# An antibody Fv against a Paenibacillus aspartyl protease

The target, an aspartyl protease from Paenibacillus: MKIDYINGLLQTSITITYKGKSIVIDKLVIDTGASHSLLSADIVSLIDVFFENSDEIVNSYGIGGEESSYRKMFQRVQLGDFEILNFKLDIGALHEHLDIHGLIGLDLLIAANMIIDLNKLAIYPAIIN

The starting antibody Fv: VH: QVQLVQSGAEVKKPGASVKVSCKASGYSFTFDLIHWVRQAPGQGLEWMGRIDPFFNTTKYAPRLQDRVTMTRDTSTSTVYMELSSLRSEDTAVYYCARGLPLYGMDYWGQGTTVTVSS VL: DVVMTQSPLSLPVTLGQPASISCKSSQSLLNSLGFTFLHWFQQRPGQSPRRLIYKISNRSSGVPDRFSGSGSGTDFTLKISRVEAEDVGVYYCMQESPKTSTFGQGTRLEIK

Here is the predicted structure of the unmutated complex.
């Protein structure tokens, strides 16, 4: 699939499905330095994804203080032609000035066996014998 | 039972600040947004902003963003709204209200009367 | 800024008759991802507001089925099929987004 190079950032989209509701989330920055993908809490609330008491809380500690996210199971996550079922993604607050909806980290990129082709501005799975 | 209990009435002079509290009980405090809505005498409702107590993030109405601050204390399940540089036009009943994001506000506090007079 | 305009601002109604309240937005409330979050609130005399309808047409718990909401884009309607004495009050529409929210100016419903 094609990826966008916008404001110095590689961006793409995914489709997620939660309890029978689906959304295409755009403005996702490809970040190979992130171990886990992160989706905007504001964006996923559009399909009724909210924090619940049973959810796993993932705490991180930044220079400005403690940052929290929660982990949610999605029935389906689709990145281009790649799809994975019953996949966990982290949900958090994003800095408003970044104008992004989340990060695609190594958890998704490795699960999908992705090649990031900077010459073609594309992402696609590696061919495995 | 879900309850939002607000602090008592305030009388202030122009130029002062007011800080209104909203104590939540009967639910897990961080699950829902807390909105602040005000109503001047004989007037309609004005959305002032909201806080997400889980992420400690805020959104404010553009007309008020330079004068309003919303904070929370998770240990007491309390949200605060502070409005600075008060004017006579800020005389109103101030409500806190909770709700899931994008579901509006399903529970409202009793209101706090703030009077700004010279 | 999204401006919400209600009409009429004053609505005298005979008991048992239908009532209809219009709410119009200055821009489409259908966001770029295909969602709309338009809510209705009732404020009875001397009381805090309460939510009647959320997300255009969903009644809150305890709201009688004589209340219904509809609409799309910029045009939204709250209907009361048969007005009762307890329905006296002011009705507000509100648009909600992840960034900001705005109320309409209110519609005062009175029994004539």
């Amino acid at each position: 699939m094609k990826i966008d190079y916008i404001n110095g950032l590689l961006q793409t989209s995914i489709t997620i499905t939660y309890k029978g509701k689906s959304i295409v989330i755009d403005k996702l920055v490809i970040d190979t330095g992130a171990s886990h993908s992160l989706l905007s809490a504001d964006i996923v609330s559009l399909i009724d994804v909210f924090f619940e008491n049973s959810d796993e809380i993932v705490n991180s500690y930044g220079i400005g203080g403690e940052e929290s996210s929660y982990r949610k199971m999605f029935q389906r996550v689709q990145l281009g032609d790649f799809e994975i079922l019953n996949f966990k993604l982290d949900i958090g607050a994003l800095h408003e000035h970044l104008d992004i909806h989340g990060l695609i980290g190594l958890d998704l990129l490795i699960a999908a066996n992705m090649i990031i082709d900077l010459n073609k501005l594309a992402i696609y799975p590696a061919i495995i014998n | 039972q879900v309850q939002l209990v607000q602090s008592g009435a305030e009388v202030k002079k122009p130029g002062a600040s007011v800080k209104v509290s909203c104590k939540a009980s009967g639910y897990s405090f961080t699950f829902d947004l807390i909105h602040w809505v005000r109503q001047a005498p004989g007037q309609g409702l004005e959305w002032m902003g909201r806080i997400d107590p889980f992420f400690n993030t805020t959104k404010y109405a553009p007309r008020l963003q330079d004068r309003v601050t919303m904070t929370r204390d998770t240990s007491t399940s309390t949200v605060y709204m502070e409005l600075s540089s008060l004017r006579s036009e800020d005389t109103a009943v101030y409500y806190c209200a909770r709700g899931l994001p994008l579901y509006g506000m399903d529970y409202w506090g009793q209101g706090t009367t703030v009077t700004v007079s010279s | 800024d999204v401006v919400m305009t209600q009409s009429p601002l004053s609505l005298p109604v005979t008991l048992g008759q239908p009532a209809s309240i219009s709410c119009k937005s200055s821009q489409s409330l259908l966001n770029s991802l295909g969602f709309t979050f338009l809510h209705w609130f009732q404020q009875r005399p001397g009381q805090s507001p309460r939510r009647l309808i959320y997300k255009i047409s969903n009644r809150s718990s305890g709201v009688p089925d004589r209340f219904s909401g509809s609409g799309s884009g910029t045009d939204f309607t709250l209907k009361i099929s048969r007005v009762e004495a307890e329905d006296v009050g002011v009705y507000y529409c509100m648009q909600e987004s992840p960034k900001t929210s705005t109320f309409g100016q209110g519609t005062r419903l009175e029994i004539k």

The site centred on a helical stretch of the target, A41 to I47, and the following loop, D48 to N53, flanked by strand residues such as I23 and Y70. The light chain lay mainly against the helix, while the heavy chain reached across helix, loop and strands.

No measurements entered this account; every structure and effect was predicted. Binder residues are marked heavy or light, and numbering is sequential along each chain, following no antibody scheme. Each candidate was compared with its parent, the best design at that point.

## The helix and its neighbouring strands

The first candidate combined heavy D32Y + light L33Y. Heavy D32, in CDR-H1, had no lasting target contact, while light L33, in CDR-L1, rested against target I23, I43 and L46. With these replacements, predicted binding improved greatly, and the candidate became the parent. Light Y33 kept the hydrophobic contacts and added hydrogen bonds to target D26 and H101, apparently suiting a greasy patch with a polar rim. Heavy Y32 found no steady partner, though an indirect contribution could not be excluded.

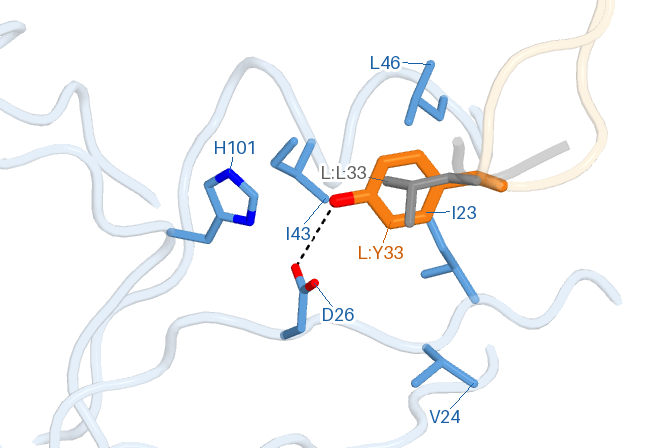
Light L33Y is shown with the old side chain gray, the new one orange, and target I23, V24, D26, I43, L46 and H101 blue. Each close-up shows one of several predicted models, with close polar atoms joined by dashes; only those that persist from model to model count as bonds in the text.

Light Y33V + light F37M altered that tyrosine and a CDR-L1 ring that touched target L46. Set against the parent, this variant was a far weaker predicted binder. It could not be placed reliably on the target. Valine probably lacked tyrosine's reach and hydrogen bonding, but the methionine may also have mattered.

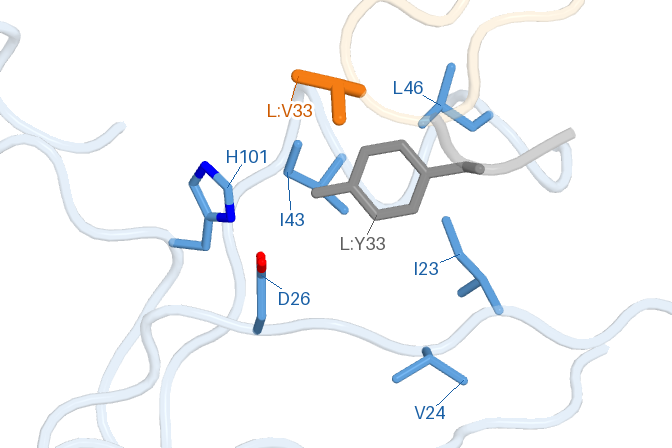
Light Y33V is overlaid on the parent's pose near target I23, D26, L46 and H101.

Heavy F54E replaced a CDR-H2 ring lying among target F51, I57, S69 and Y70. The predicted outcome was a large loss of affinity. No dependable binding geometry emerged, plausibly because a carboxylate is costly to bury among mostly nonpolar neighbours.

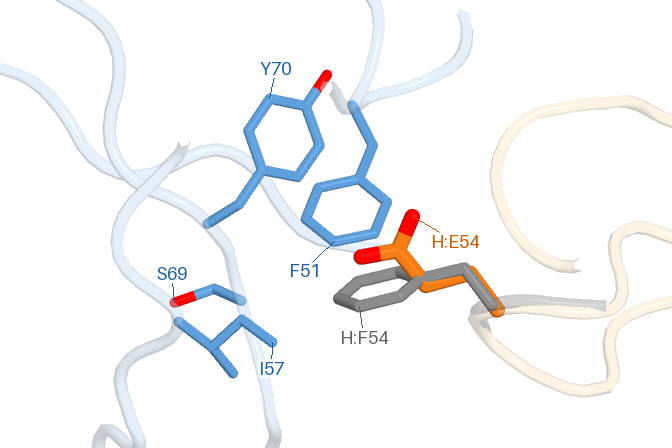
Heavy F54E is overlaid on the parent's pose among target F51, I57, S69 and Y70.

Heavy T57W + light P98H changed a CDR-H2 threonine that grazed target A93 and a CDR-L3 proline that lay against target D42. The pair counted as a loser for predicted binding, by a wide margin. The modelled complex was uncertain; either larger side chain might have crowded the interface.

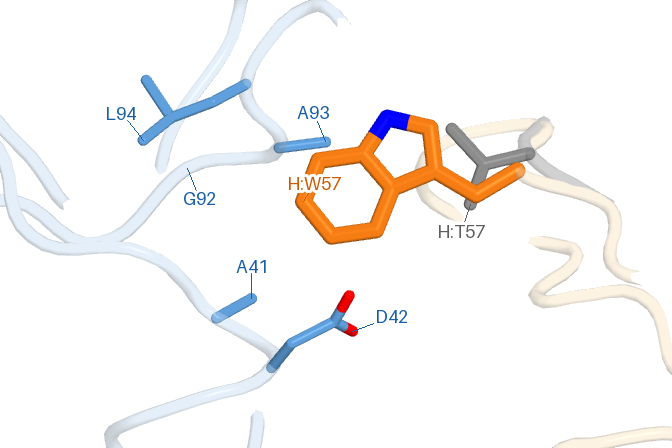
Heavy T57W is overlaid on the parent's pose near target A41, D42, G92 and A93.

Light Y33F removed only the hydroxyl from the residue that bonded to target D26 and H101. When it entered the parent, predicted binding declined sharply. No trustworthy pose remained despite the retained ring, suggesting that hydrophobic packing alone was insufficient here.

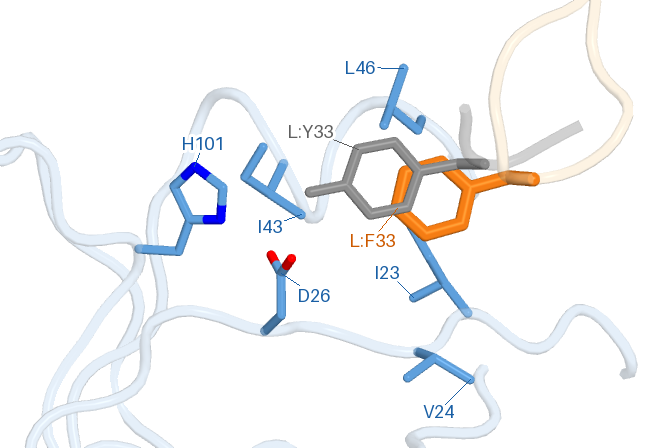
Light Y33F is overlaid on the parent's pose near target I23, D26, L46 and H101.

Heavy L102Y + light Y33L enlarged a CDR-H3 residue touching target S45 and L46 and returned the hydrogen-bonding tyrosine to leucine. This variant was predicted to bind far more weakly than the parent. Heavy Y102 kept the same partners, but light L33 reached only target L46, and light P98 lost target D42. The missing light-chain tyrosine was a likely cause, although the pairing left this unproven.

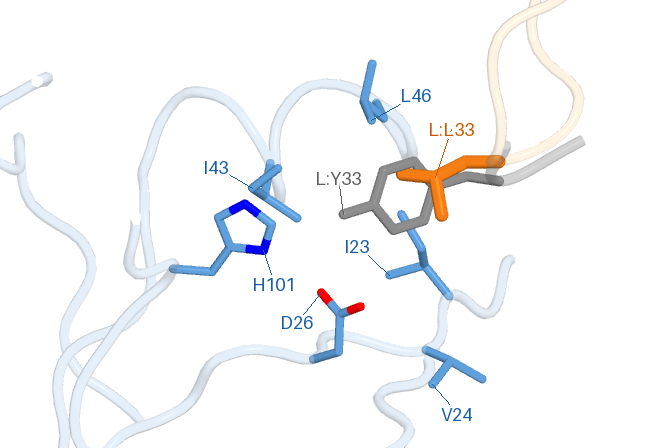
Light Y33L is shown with target I23, D26, I43, L46 and H101.

## The acidic loop and the CDR-H2 surface

Heavy F31E replaced a CDR-H1 ring that lay across target F51, E52 and N53. The predicted outcome was a large gain of affinity, and this candidate became the parent. Heavy E31 still touched target F51 and E52 and gained a hydrogen bond to the backbone of N53. That bond, on a largely polar stretch, seemingly outweighed any repulsion from target E52.

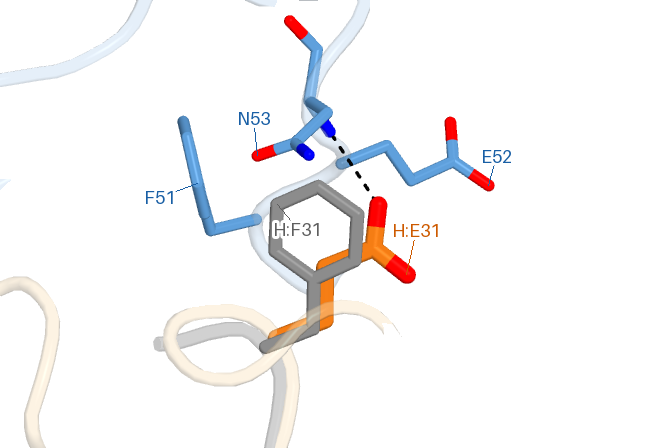
Heavy F31E is shown beside target F51, E52 and N53.

In heavy K59Y + light F37V, the outgoing CDR-H2 lysine had formed salt bridges with target D42 and E96, and the phenylalanine had touched target L46. The combination was a decided loser, with far poorer predicted binding. Its placement was unresolved. Lost charge pairing, reduced cover of the helix, or both could have been responsible.

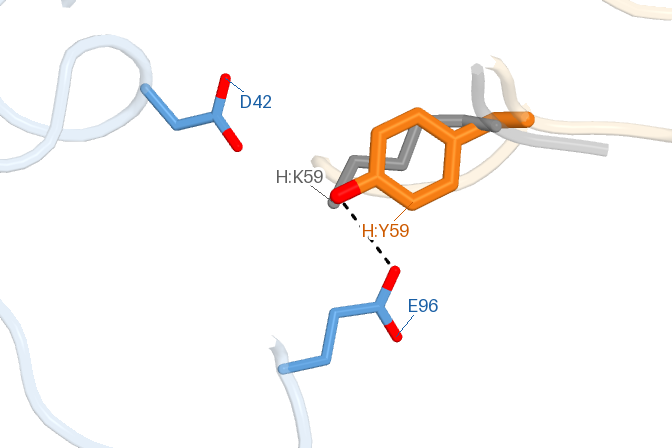
Heavy K59Y is shown with target D42 and E96.

Heavy F55H altered the CDR-H2 ring seated against target A41, Y70, G92 and A93. With histidine there, predicted binding fell steeply. No reliable complex was obtained, and the smaller, more polar ring was probably a poor match for this nonpolar surface.

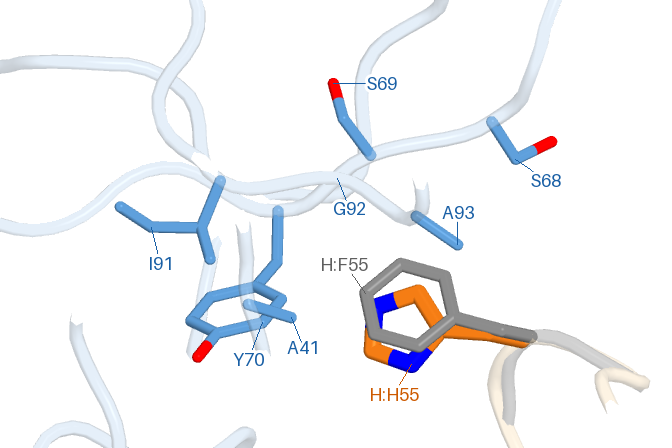
Heavy F55H is overlaid on the parent's pose near target A41, Y70, G92 and A93.

## From the helix into the loop

Heavy L102V + light N31T shortened the leucine on target S45 and L46 and changed a CDR-L1 asparagine that brushed L46. Against the parent, this was a much weaker predicted binder. The antibody shifted, and neither new residue held a steady contact. Valine may have been too short to reach the helix, or threonine may have disturbed CDR-L1.

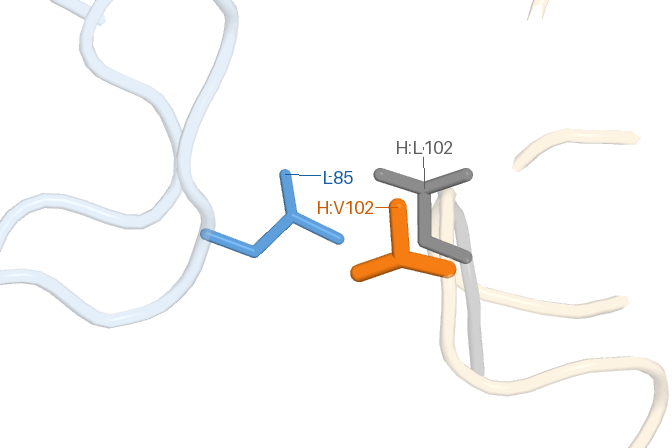
Heavy L102V is shown near target L85, with the parent overlaid on the candidate's pose.

Light K55H replaced a CDR-L2 lysine that formed a salt bridge with target D48. The prediction was essentially unchanged affinity, and the parent was retained. Histidine made no lasting contact; heavy K59 also lost its packing against target E96, and light Y33 its bond to target D26. These interactions thus appeared dispensable in this setting, and the contacts did not explain why.

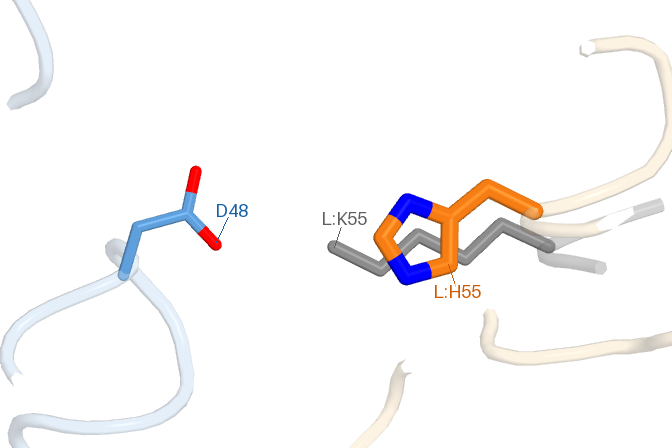
Light K55H is shown with target D48.

Heavy E31F + light F35S exchanged the glutamate bonded to the target N53 backbone and a CDR-L1 ring resting on target L46 and I47. In predicted binding, the pair lost heavily. Heavy F31 resumed its earlier packing without the hydrogen bond, and light S35 only skimmed target L46. The reversal undid an earlier gain, and the small serine probably added a packing penalty.

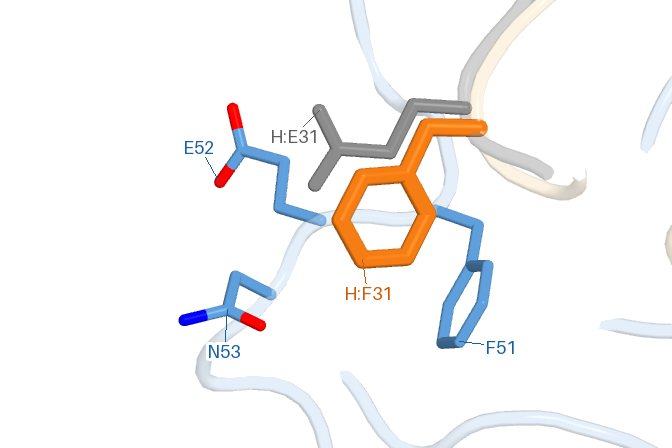
Heavy E31F is shown beside target F51, E52 and N53.

Heavy F54Y + heavy P101T added a hydroxyl to the ring among target F51, I57, S69 and Y70 and replaced a CDR-H3 proline touching target F50. When both were introduced, predicted binding declined greatly. No pose could be assigned with confidence. A buried hydroxyl and a loosened CDR-H3 were both plausible causes.

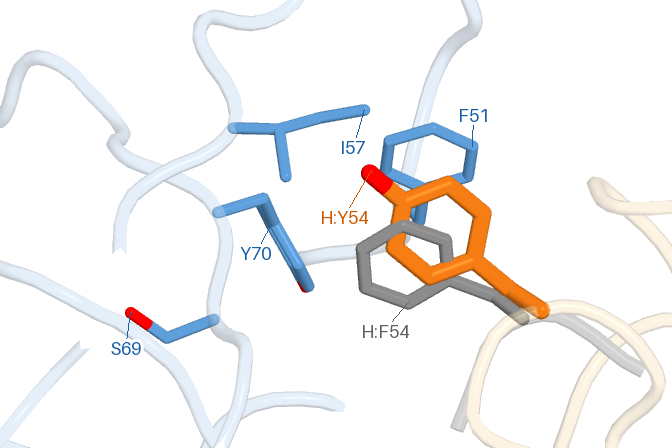
Heavy F54Y is overlaid on the parent's pose among target F51, I57, S69 and Y70.

Light N31D + light K55A changed the asparagine grazing target L46 and the lysine paired with target D48. The variant was expected to bind far more weakly than the parent. Neither new residue engaged the target steadily, the antibody moved, and heavy K59 lost its salt bridges to target D42 and E96. Since histidine had been tolerated at light position 55, the missing bridge there seemed an insufficient explanation. A more negative light chain may have suited this acidic site poorly.

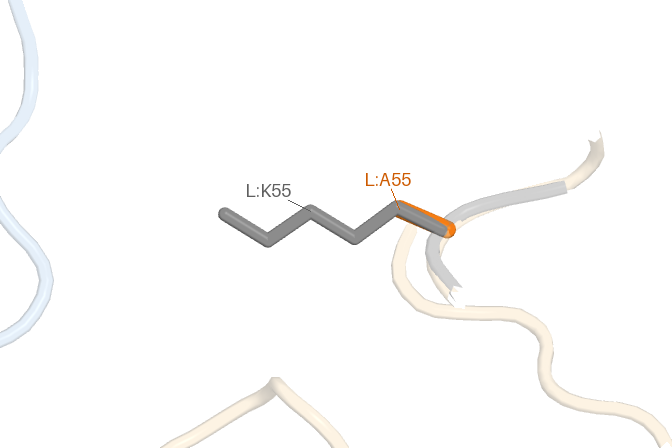
Light K55A is shown with the parent overlaid on the candidate's pose and no target residue near enough to draw.

## The margins around target F51 and D42

Heavy T30L + light P98I replaced a CDR-H1 threonine that scarcely reached target F51 and the proline against target D42. The predicted outcome was a gain of affinity, and the candidate became the parent. Heavy L30 settled against target F51, and light I98 touched target L46 as well as D42, although heavy K59 lost its packing on target E96. Added hydrophobic contact at either replaced position could have supplied the gain.

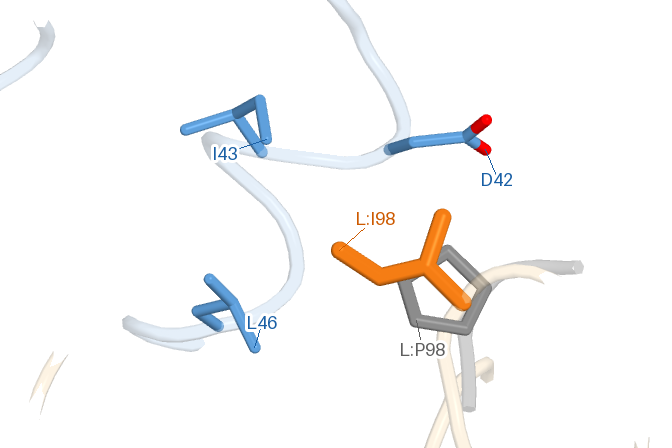
Light P98I is shown with target D42, I43 and L46.

Heavy L30Y exchanged the leucine on target F51 for an aromatic residue. It counted as neutral for predicted binding, so the parent stayed. Tyrosine touched the same residue, suggesting that either side chain covered it adequately.

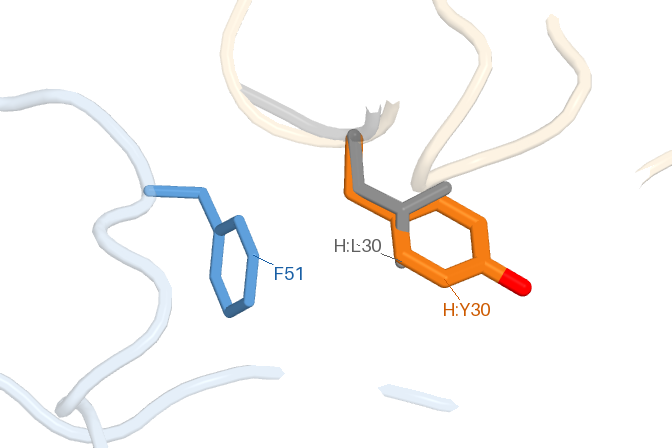
Heavy L30Y is shown beside target F51.

## The interface as a whole

The best design carried heavy T30L + F31E + D32Y and light L33Y + P98I. Its interface was modelled with confidence, and its predicted binding far exceeded that of the start.

Its sequence: VH: QVQLVQSGAEVKKPGASVKVSCKASGYSFLEYLIHWVRQAPGQGLEWMGRIDPFFNTTKYAPRLQDRVTMTRDTSTSTVYMELSSLRSEDTAVYYCARGLPLYGMDYWGQGTTVTVSS VL: DVVMTQSPLSLPVTLGQPASISCKSSQSLLNSYGFTFLHWFQQRPGQSPRRLIYKISNRSSGVPDRFSGSGSGTDFTLKISRVEAEDVGVYYCMQESIKTSTFGQGTRLEIK

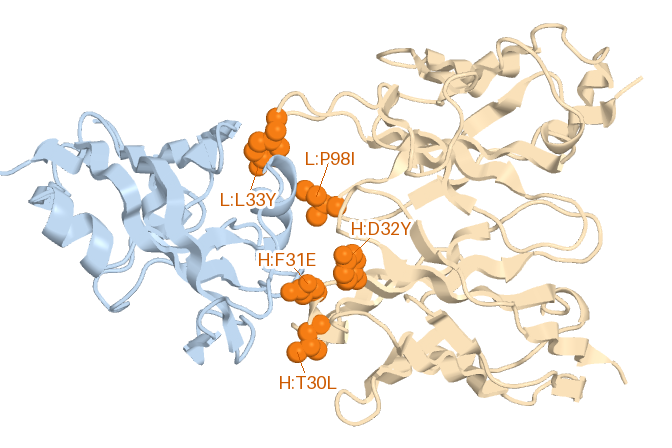
The whole final complex is shown with the target pale blue, the binder pale orange, and side chains differing from the start as orange spheres.

The predictions favored hydrophobic cover with hydrogen bonds at its edges. Single replacements supported phenylalanine at heavy 54 and 55 against the strands, tyrosine at light 33 between the helix and its polar rim, and glutamate at heavy 31 beside the target N53 backbone. Paired replacements gave less direct support to light F35, light F37 and heavy L102 around target L46, heavy P101 on target F50, heavy K59 opposite target D42, and sizeable hydrophobic side chains at heavy 30 and light 98. Light 55 tolerated histidine, and heavy 30 tolerated tyrosine.

The predictions disfavored a negative charge at heavy 54, a polar ring at heavy 55, and loss of the hydroxyl at light 33, along with every combination that shrank the hydrophobic side chains covering target L46.